# Editing a nanobody against a Flavobacterium SnoaL-like protein

The target, a SnoaL-like domain-containing protein from Flavobacterium, or possibly one domain of it: MDDEDLRTKRVVETFLEQLGNKDPEKIASCFAENIDWYIFESPKFPWTGRRTKRSDVAVVFKTLFSYFVENKDKFLLDSFIIDGNEAAIFAQLGRRFKNSDKDFLMYIAIHFKVENGKISKFYLYEQTPILEKAYE

The starting binder, a 117-residue nanobody: QVQLQESGGGLVQPGGSLRLSCAASGSSIGIYDVGWYRQAPGKQREPVAISLFLGYKEYAEPVKGRFTISRDNAQNKVYLQMNSLKPEDTAVYYCWLENVIRGTESWGQGTQVTVSS

Here is the predicted structure of the unmutated complex.
Amino acid sequence: MDDEDLRTKRVVETFLEQLGNKDPEKIASCFAENIDWYIFESPKFPWTGRRTKRSDVAVVFKTLFSYFVENKDKFLLDSFIIDGNEAAIFAQLGRRFKNSDKDFLMYIAIHFKVENGKISKFYLYEQTPILEKAYE
Amino acid sequence: QVQLQESGGGLVQPGGSLRLSCAASGSSIGIYDVGWYRQAPGKQREPVAISLFLGYKEYAEPVKGRFTISRDNAQNKVYLQMNSLKPEDTAVYYCWLENVIRGTESWGQGTQVTVSS
Repeated sequence: MDDEDLRTKRVVETFLEQLGNKDPEKIASCFAENIDWYIFESPKFPWTGRRTKRSDVAVVFKTLFSYFVENKDKFLLDSFIIDGNEAAIFAQLGRRFKNSDKDFLMYIAIHFKVENGKISKFYLYEQTPILEKAYE
Repeated sequence: QVQLQESGGGLVQPGGSLRLSCAASGSSIGIYDVGWYRQAPGKQREPVAISLFLGYKEYAEPVKGRFTISRDNAQNKVYLQMNSLKPEDTAVYYCWLENVIRGTESWGQGTQVTVSS
């Protein structure tokens, strides 16, 4: 693993640490001021879709966390791939909706790009039908 | 490498309570699954309670409703609240961490819990 790979790895690991601490402002601090951001879009879920600014990231996570029971989140890593300034995570993500009290577990992939020690690209690929079904 | 130090074990009567604490040093526990395992004399070490890094918790069937795991990532601590203790809970209790990216495990030295009249 070369020096660029190690720098990318550290940035993504810092993001995961802040995600585990569930602090939206600290999560957002991992991102560049301008971002290429997409979460697979659902009209049911206001945290999904495209964003362009670091300031949007804290709002995204505040909104996302407001939908889910706090102590029911699972993250089951499958693969963590790093190539230069890019990384990909393949995992299963599980949560429980507050409204329906239903659990789900879905496959996800996350594509990162890292520039100047910050995440400049974040694309979350997820199984939207599973998520929507659990909400009902 | 993360180093772990347990505290809070001891002798307690049946029906009593204890709170175990685990202090982690050397790294933040925020990217770790954390937990408690126990080993009774003549038995294999077994999981008791686990808290995944995003917050999901699992408990061994014999302790459900009596034991509660908690974590304080800001203070690098893991806790096990043990209520309604029974003689079969007598064991050495070990703090356990697993880095969710690297898969590396860290174990404490253990703290004895004895439930006896």

The site combines a helical face, running from the target's Lys9 to Asn21, with strand residues including Lys74, Phe75 and Phe80 and the loop around Asp73. Leu16, Leu19 and Phe75 offer hydrophobic surface amid charged neighbours. The nanobody begins with CDR1 on the helix, CDR2 bridging helix and strand, and CDR3 near Lys9, Leu16 and Phe80. Its numbering is sequential and follows no antibody scheme.

Every structure here, and every gain, loss or lack of change in binding, is a computational estimate rather than a measurement. Each candidate is built on and compared with the baseline, the best design up to that point.

## 1. L52D

With L52D in CDR2, predicted affinity falls sharply. The binder's Leu52 lies against the target's Lys74, and although aspartate might seem a natural partner for lysine, the model cannot place this candidate reliably. A short carboxylate may be costly to strip of water here, and the target's Asp73 is nearby. Leucine stays.

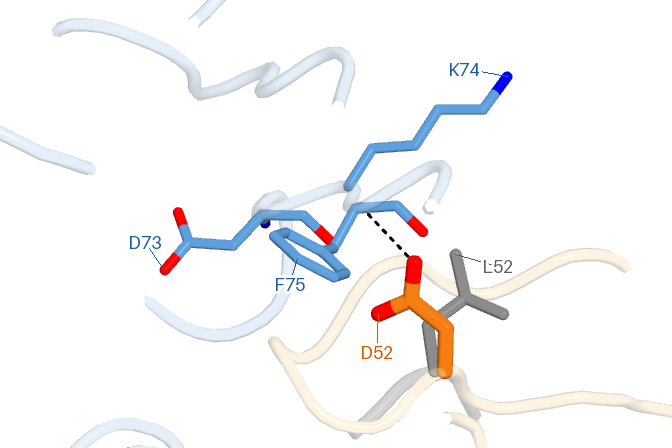
L52D beside the target's Asp73, Lys74 and Phe75, with the old side chain gray, the new one orange and target residues blue. Here and below, any dashes link polar atoms that lie close in one sampled model; the text counts only contacts that most of the models share.

## 2. F53A

F53A makes the nanobody far less likely to bind, by the model. Phe53 of CDR2 covers the target's Leu16, Gly20 and Phe75, and with alanine no dependable complex emerges. Glycine leaves room on a helix surface for a ring to lie close, and a methyl group presumably cannot cover the same patch. The edit is dropped.

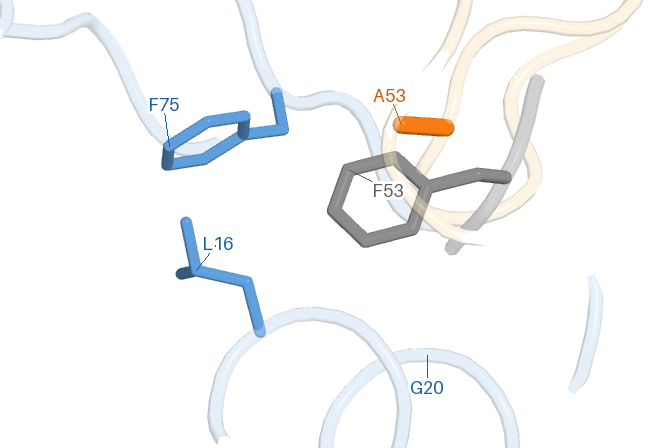
F53A with the target's Leu16, Gly20 and Phe75.

## 3. S28G/L52Q

Computed binding goes up with S28G/L52Q, and this candidate becomes the baseline. In CDR1, Gly28 gives up the serine's hydrogen bond to the target's Glu17, while in CDR2, Gln52 only grazes the target's Lys74 and Phe75.

The new contacts appear elsewhere: the binder's framework Asn73 hydrogen-bonds to the backbone of the target's Gly20, and Ile101 of CDR3 reaches the target's Leu77. The nanobody may be seating itself better as a whole, but neither edit can take the credit alone.

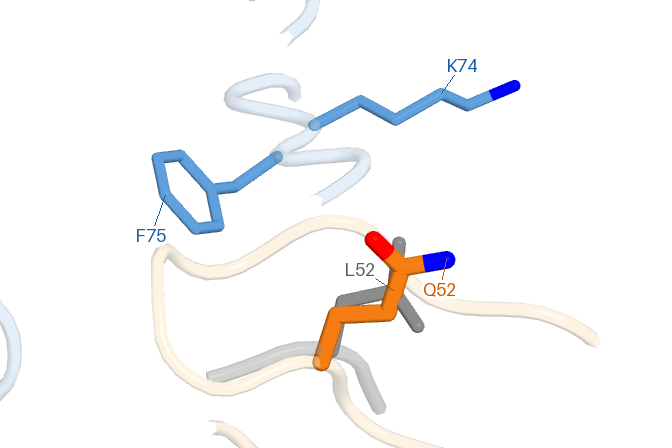
L52Q next to the target's Lys74 and Phe75.

## 4. I31T/F53L

The pair I31T/F53L underperforms badly in silico. Ile31 of CDR1 rests on the target's Glu13, Leu16 and Glu17, which threonine merely brushes. Leucine at 53 likewise makes only glancing contact with the target's Gly20 and Phe75.

The binder's Ile101 picks up the target's Glu13, but its Asn73 loses the bond to Gly20. Losing the ring is a plausible cause, given F53A, though the threonine may contribute. Neither edit is kept.

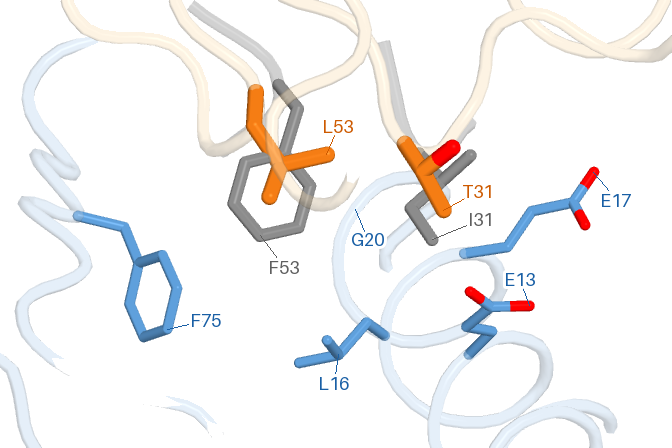
I31T/F53L against the target's Glu13, Leu16, Glu17, Gly20 and Phe75.

## 5. Q52Y

Q52Y is predicted to be very harmful. Glutamine sits lightly on the target's Lys74 and Phe75, whereas the larger tyrosine finds no lasting contact with the target. The bond from the binder's Asn73 to the target's Gly20 also disappears. Perhaps the rigid ring fits poorly and shifts CDR2, so that extra bulk buys no extra interface. Gln52 remains.

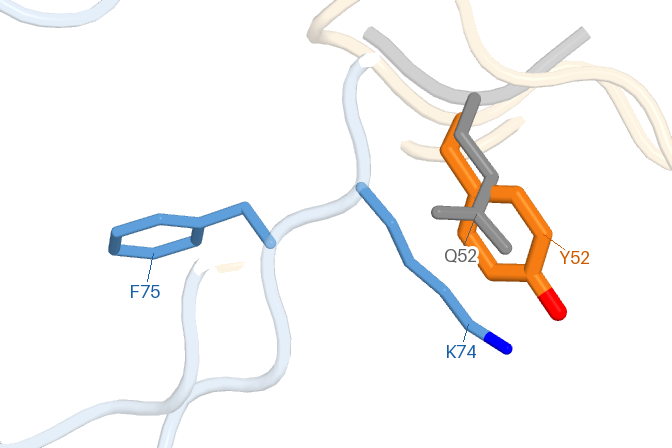
Q52Y near the target's Lys74 and Phe75.

## 6. L54V/I101V

Predicted affinity drops steeply for L54V/I101V. In the baseline, Leu54 of CDR2 nestles against the target's Leu19, Asp73 and Phe75 and makes a backbone hydrogen bond with Lys22. Ile101 covers the target's Leu16, Leu77 and Phe80.

With two valines, the model settles on no trustworthy arrangement. Each edit removes a carbon from a hydrophobic contact, and either or both could be responsible. The baseline stands.

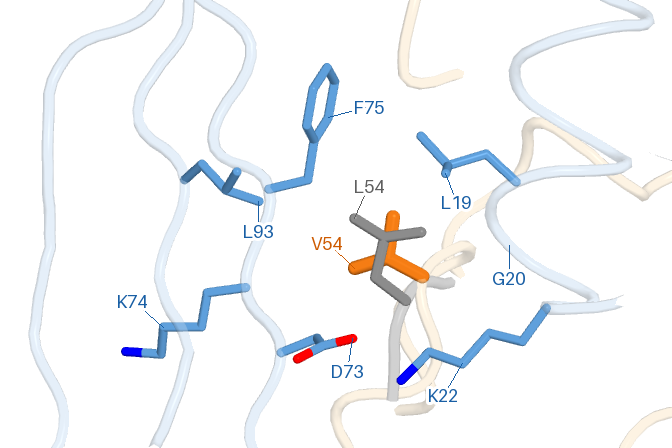
L54V among the target's Leu19, Gly20, Lys22, Asp73, Lys74, Phe75 and Leu93.

## 7. G30I

G30I in CDR1 sends computed binding down a long way. Gly30 skims the target's helix at Leu16, Glu17, Gly20 and Asn21. Isoleucine presses on Glu17, but the binder's Ile31 loses the target's Glu13, and its Asn73 loses the Gly20 bond. A branched side chain probably props the loop away from a surface it needs to approach closely. Glycine is retained.

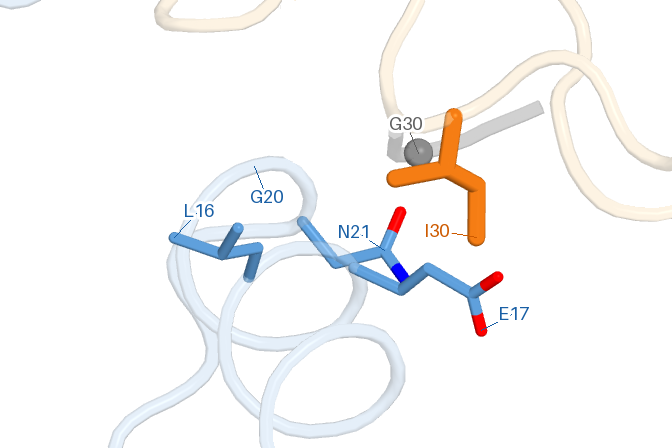
G30I over the target's Leu16, Glu17, Gly20 and Asn21.

## 8. L54A

By the model, a nanobody carrying L54A is much less likely to bind, and the edit is discarded. Leucine's contacts with the target's Leu19, Asp73 and Phe75 give way to a complex too uncertain to interpret. Alanine could in principle keep the backbone bond to the target's Lys22, so the side chain itself seems to matter. Shortening position 54 is enough for a large predicted loss, even with Ile101 intact.

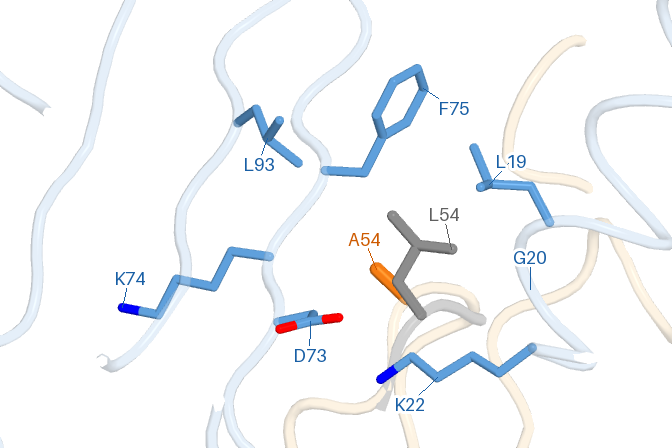
L54A surrounded by the target's Leu19, Gly20, Lys22, Asp73, Lys74, Phe75 and Leu93.

## 9. Y56F

Y56F underperforms the baseline in silico. Both rings at this CDR2 position lie on the target's Lys72 and Lys74, and both keep the main-chain hydrogen bond to the target's Asp73. The contacts therefore do not explain the loss. The hydroxyl may simply suit these polar surroundings, and tyrosine stays.

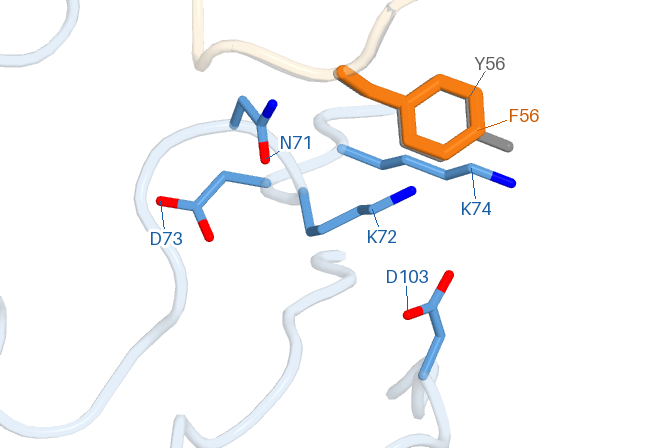
Y56F alongside the target's Asn71, Lys72, Asp73, Lys74 and Asp103.

## 10. N99H

Predicted affinity rises with N99H, which is carried forward. Asn99 of CDR3 has no consistent partner on the target, while histidine just reaches the target's Glu13. The binder's neighbouring Val100 also comes to rest on the target's Phe75. A polar ring is a reasonable companion for glutamate, but the contact is light, so part of the benefit may come from how CDR3 is positioned.

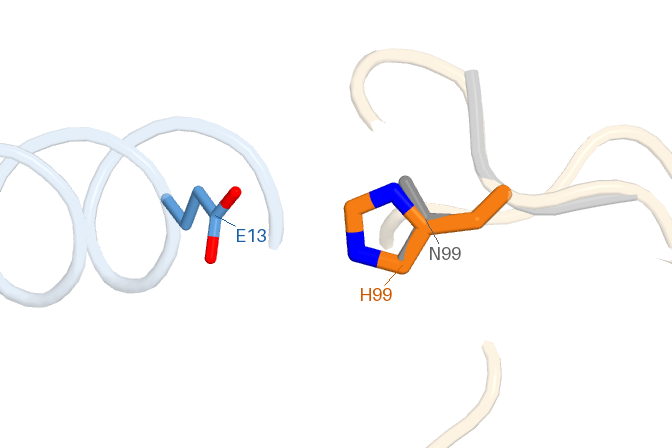
N99H and the target's Glu13.

## 11. G30A

G30A is predicted to be harmful. Alanine trades glycine's light contact along the target's helix for firmer contact with Glu17, without the losses elsewhere seen with isoleucine. Even a methyl group costs something, and the larger side chain costs more. That suggests tight clearance, or a backbone conformation that favors glycine, and Gly30 is kept.

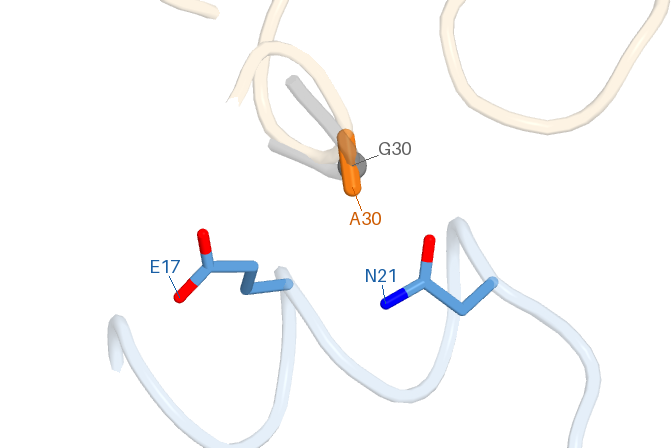
G30A facing the target's Glu17 and Asn21.

## 12. L54M

Computed binding goes down with L54M. Methionine preserves leucine's contacts with the target's Leu19, Asp73 and Phe75, along with the backbone bond to Lys22, and extends to Leu93. Nothing in those contacts accounts for the decline, though a more flexible chain may pay more to be held still. The baseline keeps Leu54.

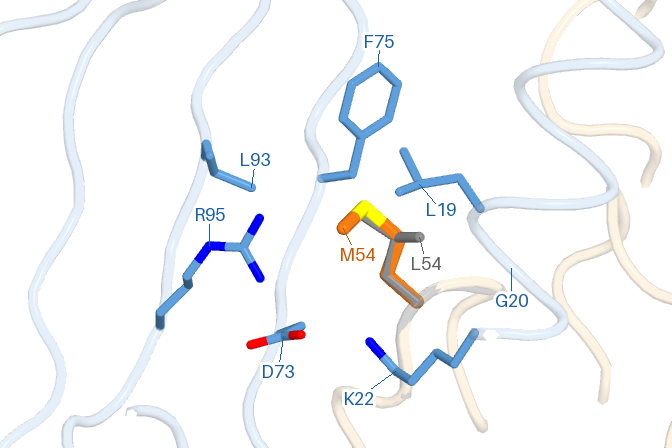
L54M with the target's Leu19, Gly20, Lys22, Asp73, Phe75, Leu93 and Arg95.

## 13. G28N/L54F

G28N/L54F falls far short of the baseline in silico. Asn28 leans on the target's Glu17, which glycine hardly reaches. Phe54 keeps all of leucine's partners and adds the target's Lys74, Leu93 and Arg95.

The binder's Asn73, however, loses its bond to the target's Gly20. Added bulk at either position could be displacing the nanobody, and this pair cannot tell us which. Both edits are set aside.

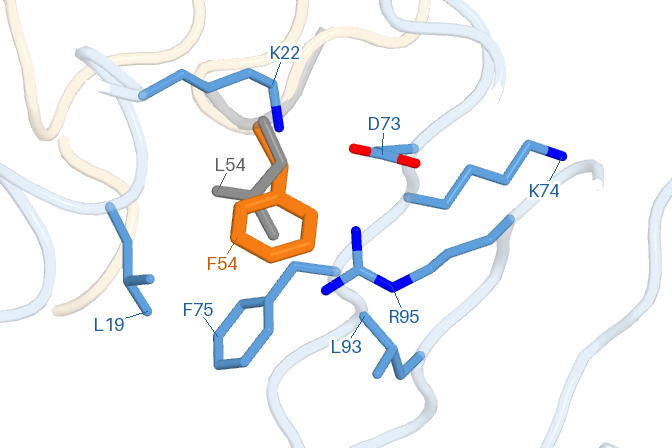
L54F amid the target's Leu19, Lys22, Asp73, Lys74, Phe75, Leu93 and Arg95.

## 14. G28R/R102H

With G28R/R102H, the model finds binding less likely. Arg28 gains a salt bridge to the target's Glu17. In CDR3, Arg102 has a salt bridge to the target's Glu13 but sits near the similarly charged Lys9; histidine hydrogen-bonds to both and lies against Lys9.

Locally this looks attractive, yet the Glu13 salt bridge is gone, as is the bond from the binder's Asn73 to the target's Gly20. Those losses may outweigh the gains, although the two edits cannot be separated. The baseline is unchanged.

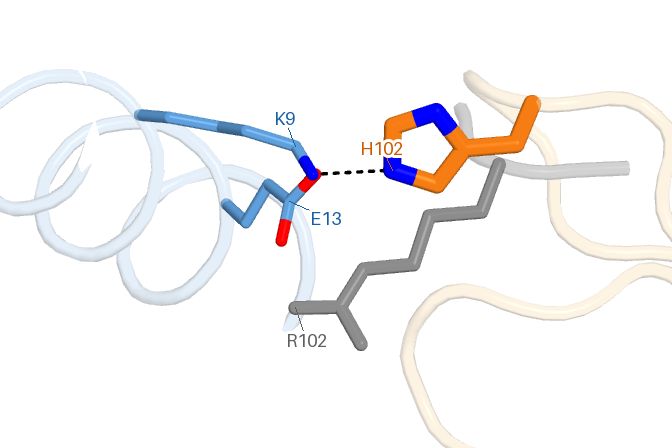
R102H beside the target's Lys9 and Glu13.

## 15. I31A

I31A is predicted to be helpful and is adopted. Alanine keeps isoleucine's contacts with the target's Leu16 and Glu17 but lets go of Glu13. The binder's Val100 leaves the target's Phe75, and its Arg102 no longer holds its charge close to that of the target's Lys9.

A smaller side chain may give CDR3 room to settle more comfortably. Position 31 evidently needs little bulk, which makes F53L the likelier problem in candidate 4, though threonine is never tested alone.

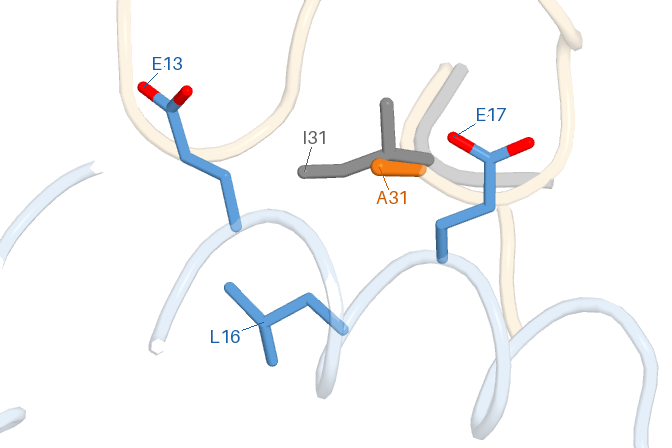
I31A against the target's Glu13, Leu16 and Glu17.

## The resulting design

The best design overall carries S28G/I31A/L52Q/N99H: QVQLQESGGGLVQPGGSLRLSCAASGSGIGAYDVGWYRQAPGKQREPVAISQFLGYKEYAEPVKGRFTISRDNAQNKVYLQMNSLKPEDTAVYYCWLEHVIRGTESWGQGTQVTVSS

Its predicted binding is far better than that of the starting nanobody, and its interface is modelled with confidence. In this complex, the binder's Gln52 hydrogen-bonds to the backbone of the target's Phe75, and His99 rests on the target's Glu13.

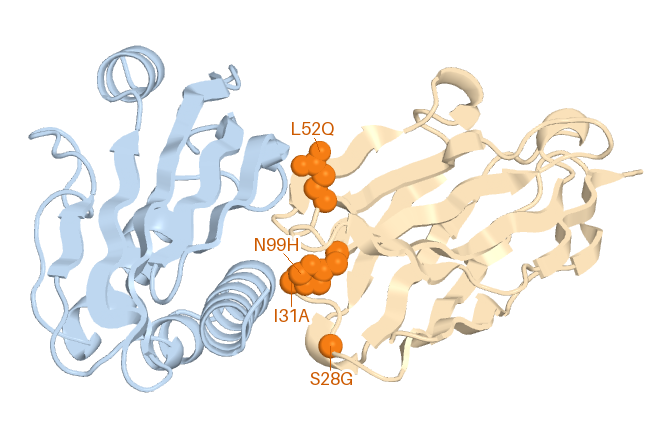
The whole final complex, with the target pale blue, the binder pale orange and side chains that differ from the start as orange spheres.

## What this target wants from a binder

The predictions favor a well-fitted hydrophobic core in CDR2: an aromatic Phe53 over the target's Leu16, Gly20 and Phe75, and Leu54 against Leu19 and Phe75. Every replacement tried at 54, smaller or larger, belongs to a candidate with lower computed binding. Tyrosine is preferred to phenylalanine at 56, and neutral, flexible glutamine suits 52, where aspartate and tyrosine fare poorly.

Along the target's helix, the model favors small CDR1 residues: Gly30, Ala31 and, less certainly, Gly28. In CDR3 it favors His99 beside the target's Glu13. The best design also keeps Ile101 on the target's Leu16, Leu77 and Phe80, and Arg102 paired with Glu13, though neither is edited alone. Its framework Asn73 bonds to the target's Gly20 and Asn21, and the Gly20 bond is lost in several candidates predicted to be weaker.

The predictions argue against trimming positions 53 and 54, crowding CDR1 against the helix, or assuming that an extra contact or salt bridge makes a better design.